Engineer: How does a small helical binder hold on to a site made largely of loops, where greasy side chains lie among charges and backbone groups seeking hydrogen bonds? That is the problem this DUF3830 family protein poses.

Target sequence: MSNQIKLSFPHHQIEIWADLLTEKAPITCKAIWEILETPLQVSCKHAMYTGKELSIQLPQERCDTTPLHEVAPENQTCFPAVGDLLFTYMPPYAWNGIPAPIYDLGCFYGQDCRTFFPMGWVPGNRFAAIRQEDLEAFALMGAKAIQEGQQTIILQRA

Starting minibinder, 73 residues: SRVERDLRFQQEQAKNLLRQAKVVFEGKGEDFSVEALLAVPDTPDDYNPDSPAFFKAQFVIFLKMIEDLKARL

Modelled complex:
């Protein structure tokens, strides 16, 4: 089994890789690996509260029957470092009163980020790290998300 | 201080939100300003992240957070 996933931005022809932190976040990593048996094309948006983050809501139909549903804390942080990928499960009504679960994948491309929201601190499971050599390309996509709005991203097993 | 760093952080995020709101306004063919954003009527679309009402609601939250931080200085 590969310990990597690939994040692709096809409209900008950028591909980046992240190493799964399987020893520190084993349940999260395994579940993410499982939902990516088929590549996943979704939208990502620039975060509003946390700083330099591209945020993805993973589709409910891929996640509801997996351990991502109500996943326990693993390697949690409120202060992600550059390149960290965080996973957060939010139960129904926990985020702005939305009556559905939220499976959030946060991809942090810059320094001085914090997971502080209007409702308070919401830690995420730090389960992967973007490779050092890919951080510059990833930061370009952060800038594109601010300049252009939402971006298409493809998540897949590397 | 910690409060001063937190205030600067939230001000930066509010600026990023305004940049994103500008993209939404201009995509609809409208000129953007903070005054225009605050003038958007509250509607059922305020949970739709592609709508101006969503950005107004979020910006109002930032104004309150920033006001609360300034009061702690």
């Amino acid at each position: 089994m590969s310990n990597q996933i690939k994040l692709s931005f096809p409209h900008h022809q950028i591909e980046i890789w992240a190493d799964l932190l399987t020893e520190k976040a084993p349940i999260t990593c395994k579940a993410i690996w499982e939902i990516l048996e088929t590549p996943l094309q979704v939208s990502c948006k620039h975060a509003m509260y946390t700083g330099k983050e591209l945020s993805i809501q993973l589709p409910q139909e891929r996640c509801d029957t997996t351990p991502l549903h109500e996943v326990a804390p693993e390697n949690q942080t409120c202060f992600p470092a550059v390149g960290d990928l965080l996973f957060t499960y939010m139960p129904p009504y926990a985020w702005n009163g939305i009556p559905a679960p939220i499976y959030d994948l946060g991809c942090f491309y810059g320094q001085d980020c914090r997971t502080f929201f209007p409702m308070g601190w919401v830690p995420g499971n730090r389960f992967a790290a973007i490779r050092q050599e890919d951080l510059e390309a990833f930061a370009l996509m952060g800038a594109k998300a601010i300049q252009e709005g939402q971006q298409t991203i493809i998540l897949q097993r590397a | 201080s910690r409060v001063e760093r937190d205030l600067r952080f939230q001000q930066e995020q509010a600026k990023n939100l305004l940049r994103q709101a500008k993209v939404v306004f201009e995509g609809k063919g409208e000129d953007f300003s903070v005054e225009a954003l605050l003038a958007v009527p509250d509607t059922p679309d305020d949970y739709n992240p592609d709508s101006p009402a969503f950005f107004k609601a979020q910006f109002v939250i930032f104004l309150k957070m920033i006001e609360d931080l300034k009061a702690r200085l």

Analyst: Every structure and binding change here comes from a model's assessment of each variant's predicted interface, not from measurement. Initially, binder residues L17, F54, F55, Q58 and F62 gather around target M48, with the last two also reaching Y49. Binder F9 lies against target T50, G51 and R114, and binder D6 forms a salt bridge with that arginine.

Engineer: The first round puts M65V into the binder's third helix. What happens?

Analyst: Predicted affinity decreases, so the start remains the working design. M65 only grazes target P118, and the valine variant has no reliable pose, so the contacts leave the loss unexplained.

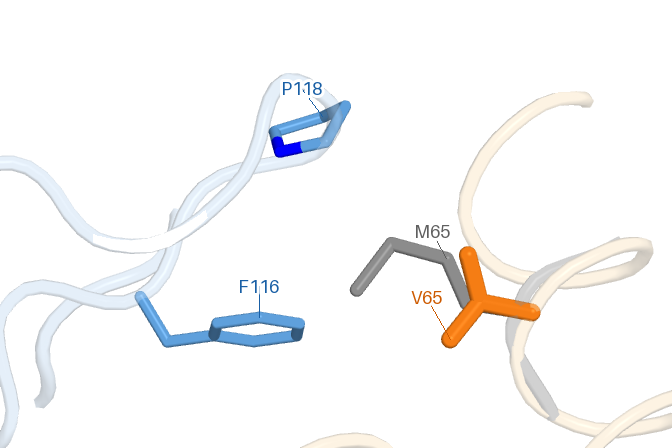
M65V laid onto the earlier design's pose, with the old side chain gray, the new one orange, and target F116 and P118 blue. Each close-up shows one of several predicted models, with close polar atoms joined by dashes; the discussion ignores those that don't recur across predictions.

Engineer: And F62L, in the same helix?

Analyst: The calculation favors it, and it is kept. Phenylalanine touches target M48 and Y49, leucine only Y49. Meanwhile, binder M65 gains contact with Y49, and binder D50 hydrogen-bonds to target Q150. The smaller side chain may let the surfaces settle together.

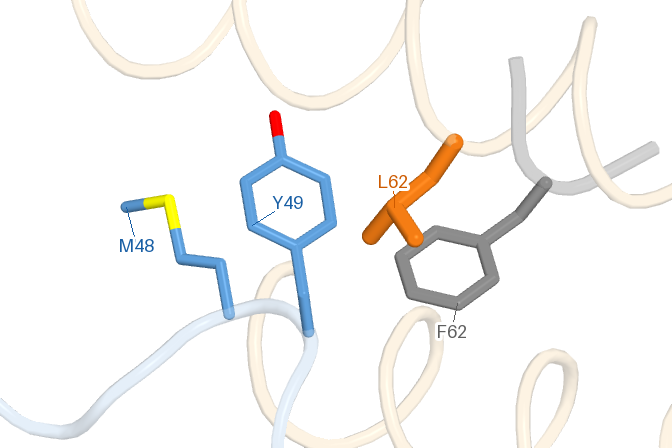
F62L with target M48 and Y49.

Engineer: What about Q20E, in the first helix?

Analyst: Predicted affinity decreases sharply. Q20 brushes target H46, A47, A145 and I146, while the glutamate variant cannot be placed with confidence. A charge may be costly beside that largely nonpolar patch.

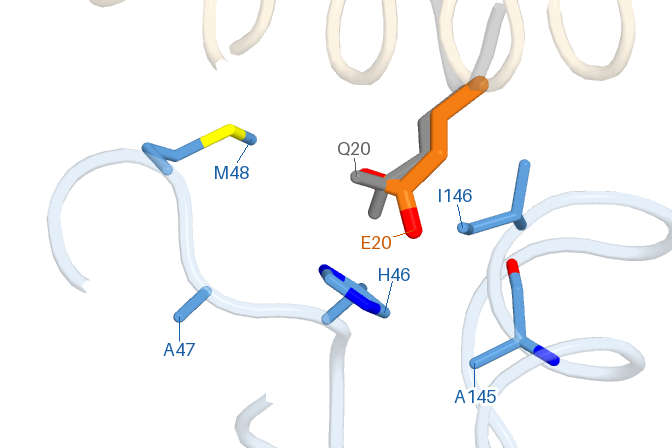
Q20E with target H46, A47, M48, A145 and I146.

Engineer: How do Q13Y, in the first helix, and P49L, in a loop, fare together?

Analyst: They are strongly disfavored by the calculation. Q13 rests against target Y49 and hydrogen-bonds to the G51 backbone, while P49 meets target Q150. Larger side chains might crowd either spot, but the new pose is uncertain and neither mutation can be singled out.

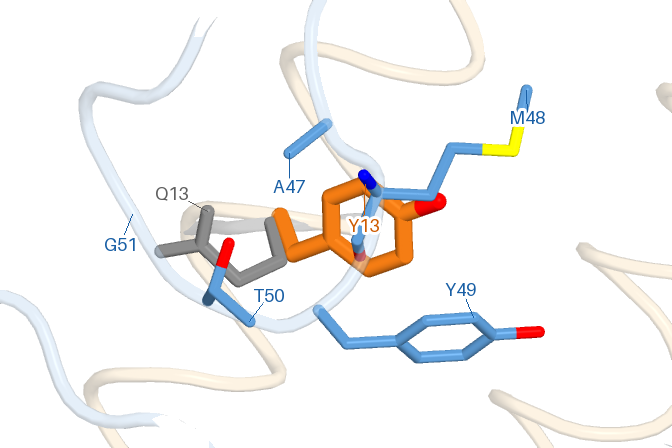
Q13Y laid onto the earlier pose, near target M48, Y49, T50 and G51.

Engineer: What does M65F do?

Analyst: It brings a large decrease in predicted affinity. In the working design, M65 nestles against target Y49 and F116; with phenylalanine, no dependable pose emerges. Methionine's flexible, unbranched chain may fit better than either a rigid ring or branched valine.

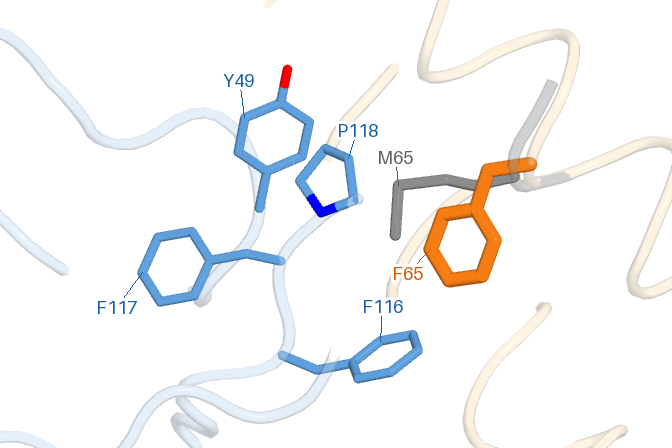
M65F laid onto the earlier pose, near target Y49, F116 and P118.

Engineer: And Q20Y?

Analyst: The calculation heavily disfavors it. Glutamine's light contacts around target H46 and I146 give way to an uncertain pose. Taken with glutamate, this suggests that the position suits a neutral side chain of modest size.

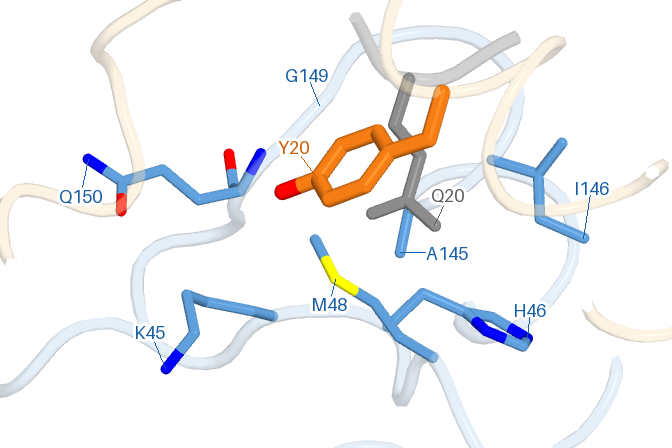
Q20Y with target K45, H46, M48, A145 and I146.

Engineer: This round combines R2W, early in the first helix, with M65V. What follows?

Analyst: Predicted affinity decreases steeply. R2 has no stable target partner, M65 touches target Y49 and F116, and the variant's placement is unreliable. Valine is a plausible contributor, given its result in the starting design, but tryptophan's share is unknown.

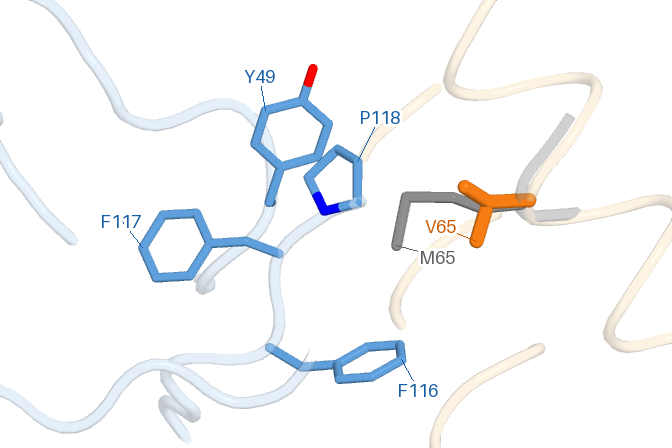
M65V laid onto the earlier pose, near target Y49, F116 and P118.

Engineer: What about shortening a side chain with Q13N?

Analyst: Predicted affinity increases, and N13 joins the working design. Its hydrogen bond goes to the backbone of target Y49 instead of G51, and it touches M48 as well as Y49. Being one carbon shorter seems to position the amide better against this loop.

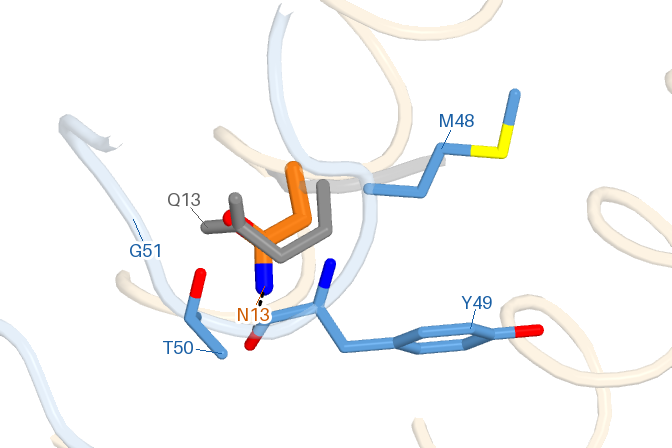
Q13N with target M48, Y49, T50 and G51.

Engineer: And F9Y, in the first helix, with Y47H, in a loop?

Analyst: The pair is strongly disfavored by the calculation. Y9 retains phenylalanine's contacts and adds hydrogen bonds to the backbone of target T50 and G51. H47 touches target I98, but lacks tyrosine's contact with N96 and its backbone hydrogen bond there. Either mutation could be responsible; new hydrogen bonds do not guarantee a gain.

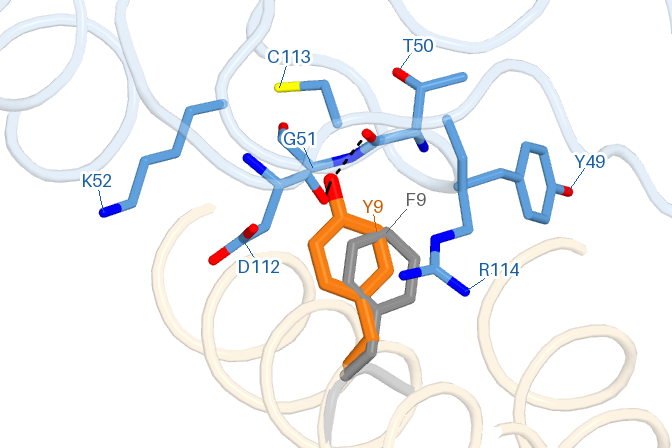
F9Y with target T50, G51, D112 and R114.

Engineer: How does F9D compare with the working design?

Analyst: Its predicted affinity is far lower. Aspartate forms a salt bridge with target R114 but gives up the ring's packing against T50, G51 and R114. Binder Y47 also loses its hold on target N96. The charge pair apparently cannot repay those losses.

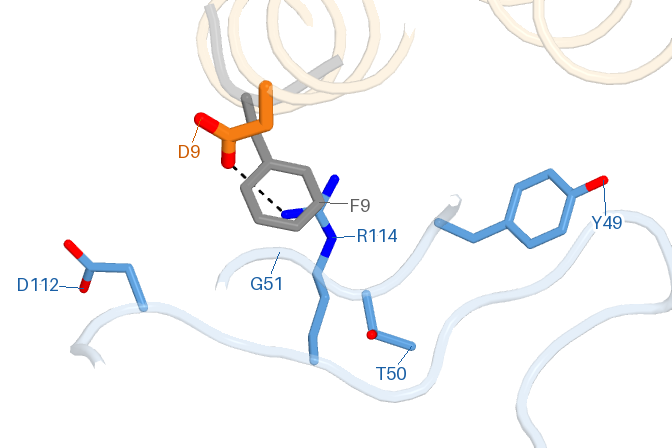
F9D with target T50, G51, D112 and R114.

Engineer: And F9L?

Analyst: Predicted affinity decreases greatly. Leucine still reaches target T50 and R114, but not G51. Binder R5 now sits near the like charge of R114, and binder Y47 stops leaning on target N96. Hydrophobic character alone seems insufficient at position 9.

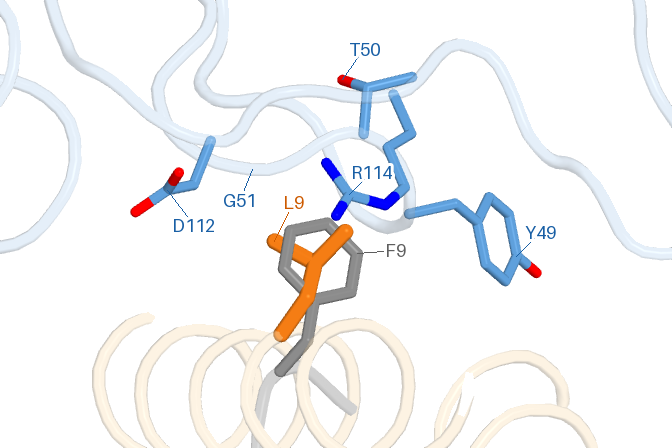
F9L with target T50, G51, D112 and R114.

Engineer: What comes of Q58H, in the third helix?

Analyst: It is favored by the calculation and carried forward. Histidine preserves glutamine's contact with target M48 and its hydrogen bond to Y49, and also lies against that tyrosine. A polar ring probably helps by offering both a bonding group and a flat face.

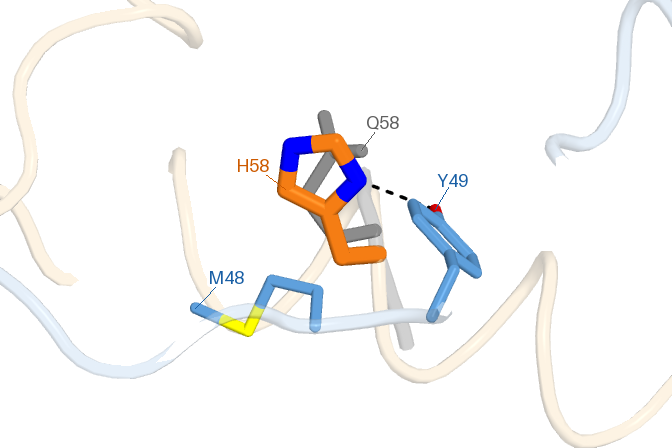
Q58H with target M48 and Y49.

Engineer: And the loop mutation Y47M?

Analyst: Predicted affinity is essentially unchanged, so Y47 stays. Tyrosine touches target N96 and I98 and bonds to the N96 backbone. Methionine meets I98 and P99, while binder F54 gains contact with target K45. These exchanges may roughly cancel.

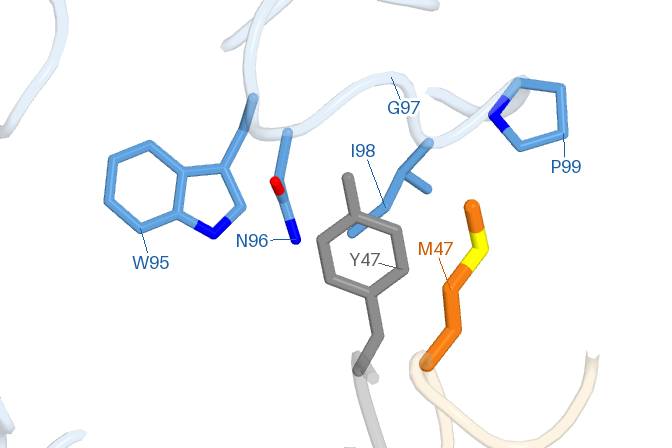
Y47M with target N96, I98 and P99.

Engineer: What about N13M together with L62Y?

Analyst: The calculation disfavors them by a wide margin. Both original residues touch target Y49, with N13 also bonding to its backbone, and the variant has no trustworthy pose. Losing the amide or adding bulk at position 62 could each hurt, but this round cannot separate them.

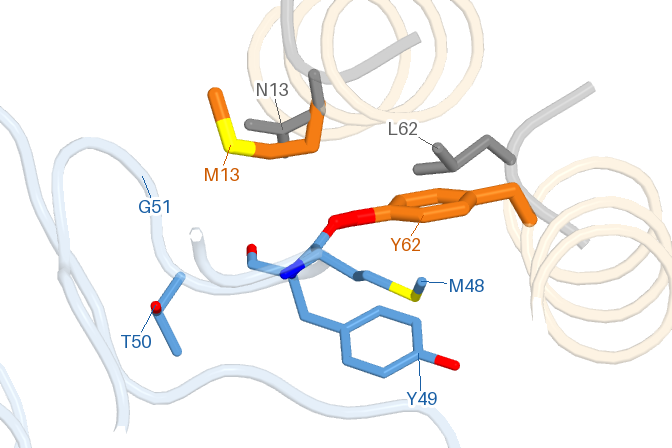
N13M and L62Y with target M48, Y49, T50 and G51.

Engineer: And R19Q, in the first helix, with D46M, in a loop?

Analyst: Predicted affinity increases, and both enter the working design. Position 19 touches target I146 before and after, while position 46 has no lasting target contact in either form. The contacts do not explain the gain, and neither mutation can take sole credit.

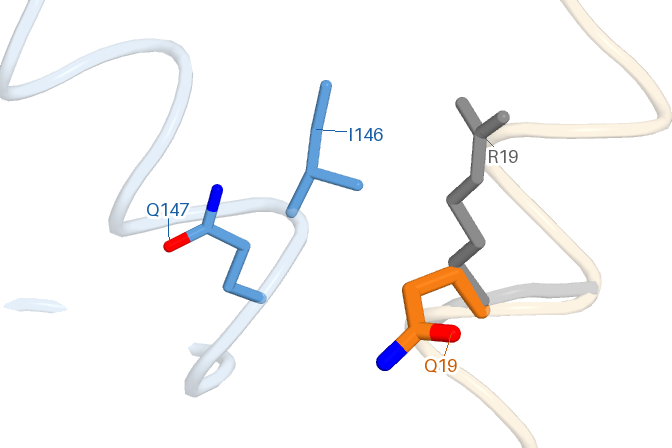
R19Q with target I146 and Q147.

Engineer: What does F9N do?

Analyst: It decreases predicted affinity, so F9 stays. Asparagine hydrogen-bonds to the backbone of target D112 but forfeits the ring's contacts with T50, G51 and R114. Again, a polar link seems a poor trade for a broad face.

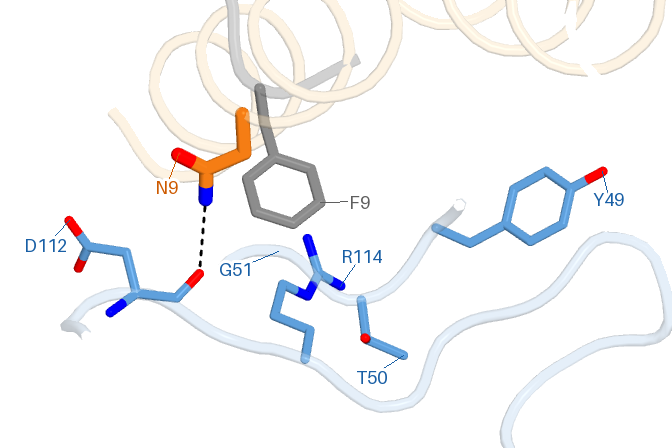
F9N with target T50, G51, D112 and R114.

Engineer: Which design ranks highest overall?

Analyst: The one carrying Q13N, R19Q, D46M, Q58H and F62L. The calculation favors it far above the start and models its interface with confidence.

Final sequence: SRVERDLRFQQENAKNLLQQAKVVFEGKGEDFSVEALLAVPDTPDMYNPDSPAFFKAHFVILLKMIEDLKARL

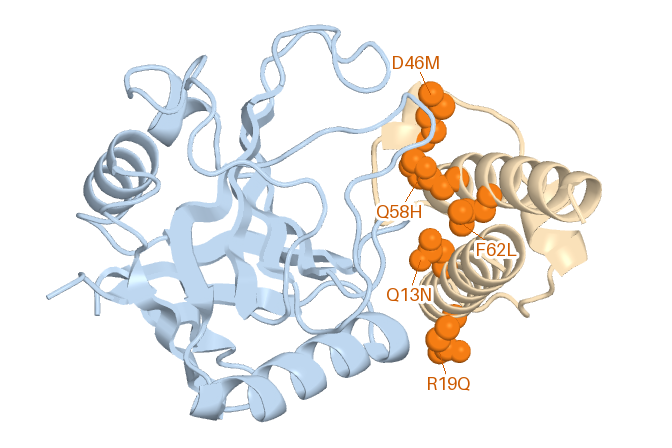
The whole final complex, with the target pale blue, the binder pale orange, and side chains that differ from the start as orange spheres.

Engineer: So what does this target want from a binder?

Analyst: The predictions favor a mostly hydrophobic cradle for target M48 and Y49, built from binder L17, F54, F55, I61, L62 and M65. Leucine is preferred to phenylalanine at 62, and flexible methionine to valine or phenylalanine at 65. Within that cradle, they favor compact polar residues that both pack and hydrogen-bond: asparagine at 13 and histidine at 58.

Around it, they favor phenylalanine at binder position 9, against target T50, G51 and R114, and neutral glutamine at 20, beside target I146. Position 47 accepts tyrosine or methionine. They argue against trading the ring at 9 for a smaller or polar side chain, and against negative charge or aromatic bulk at 20.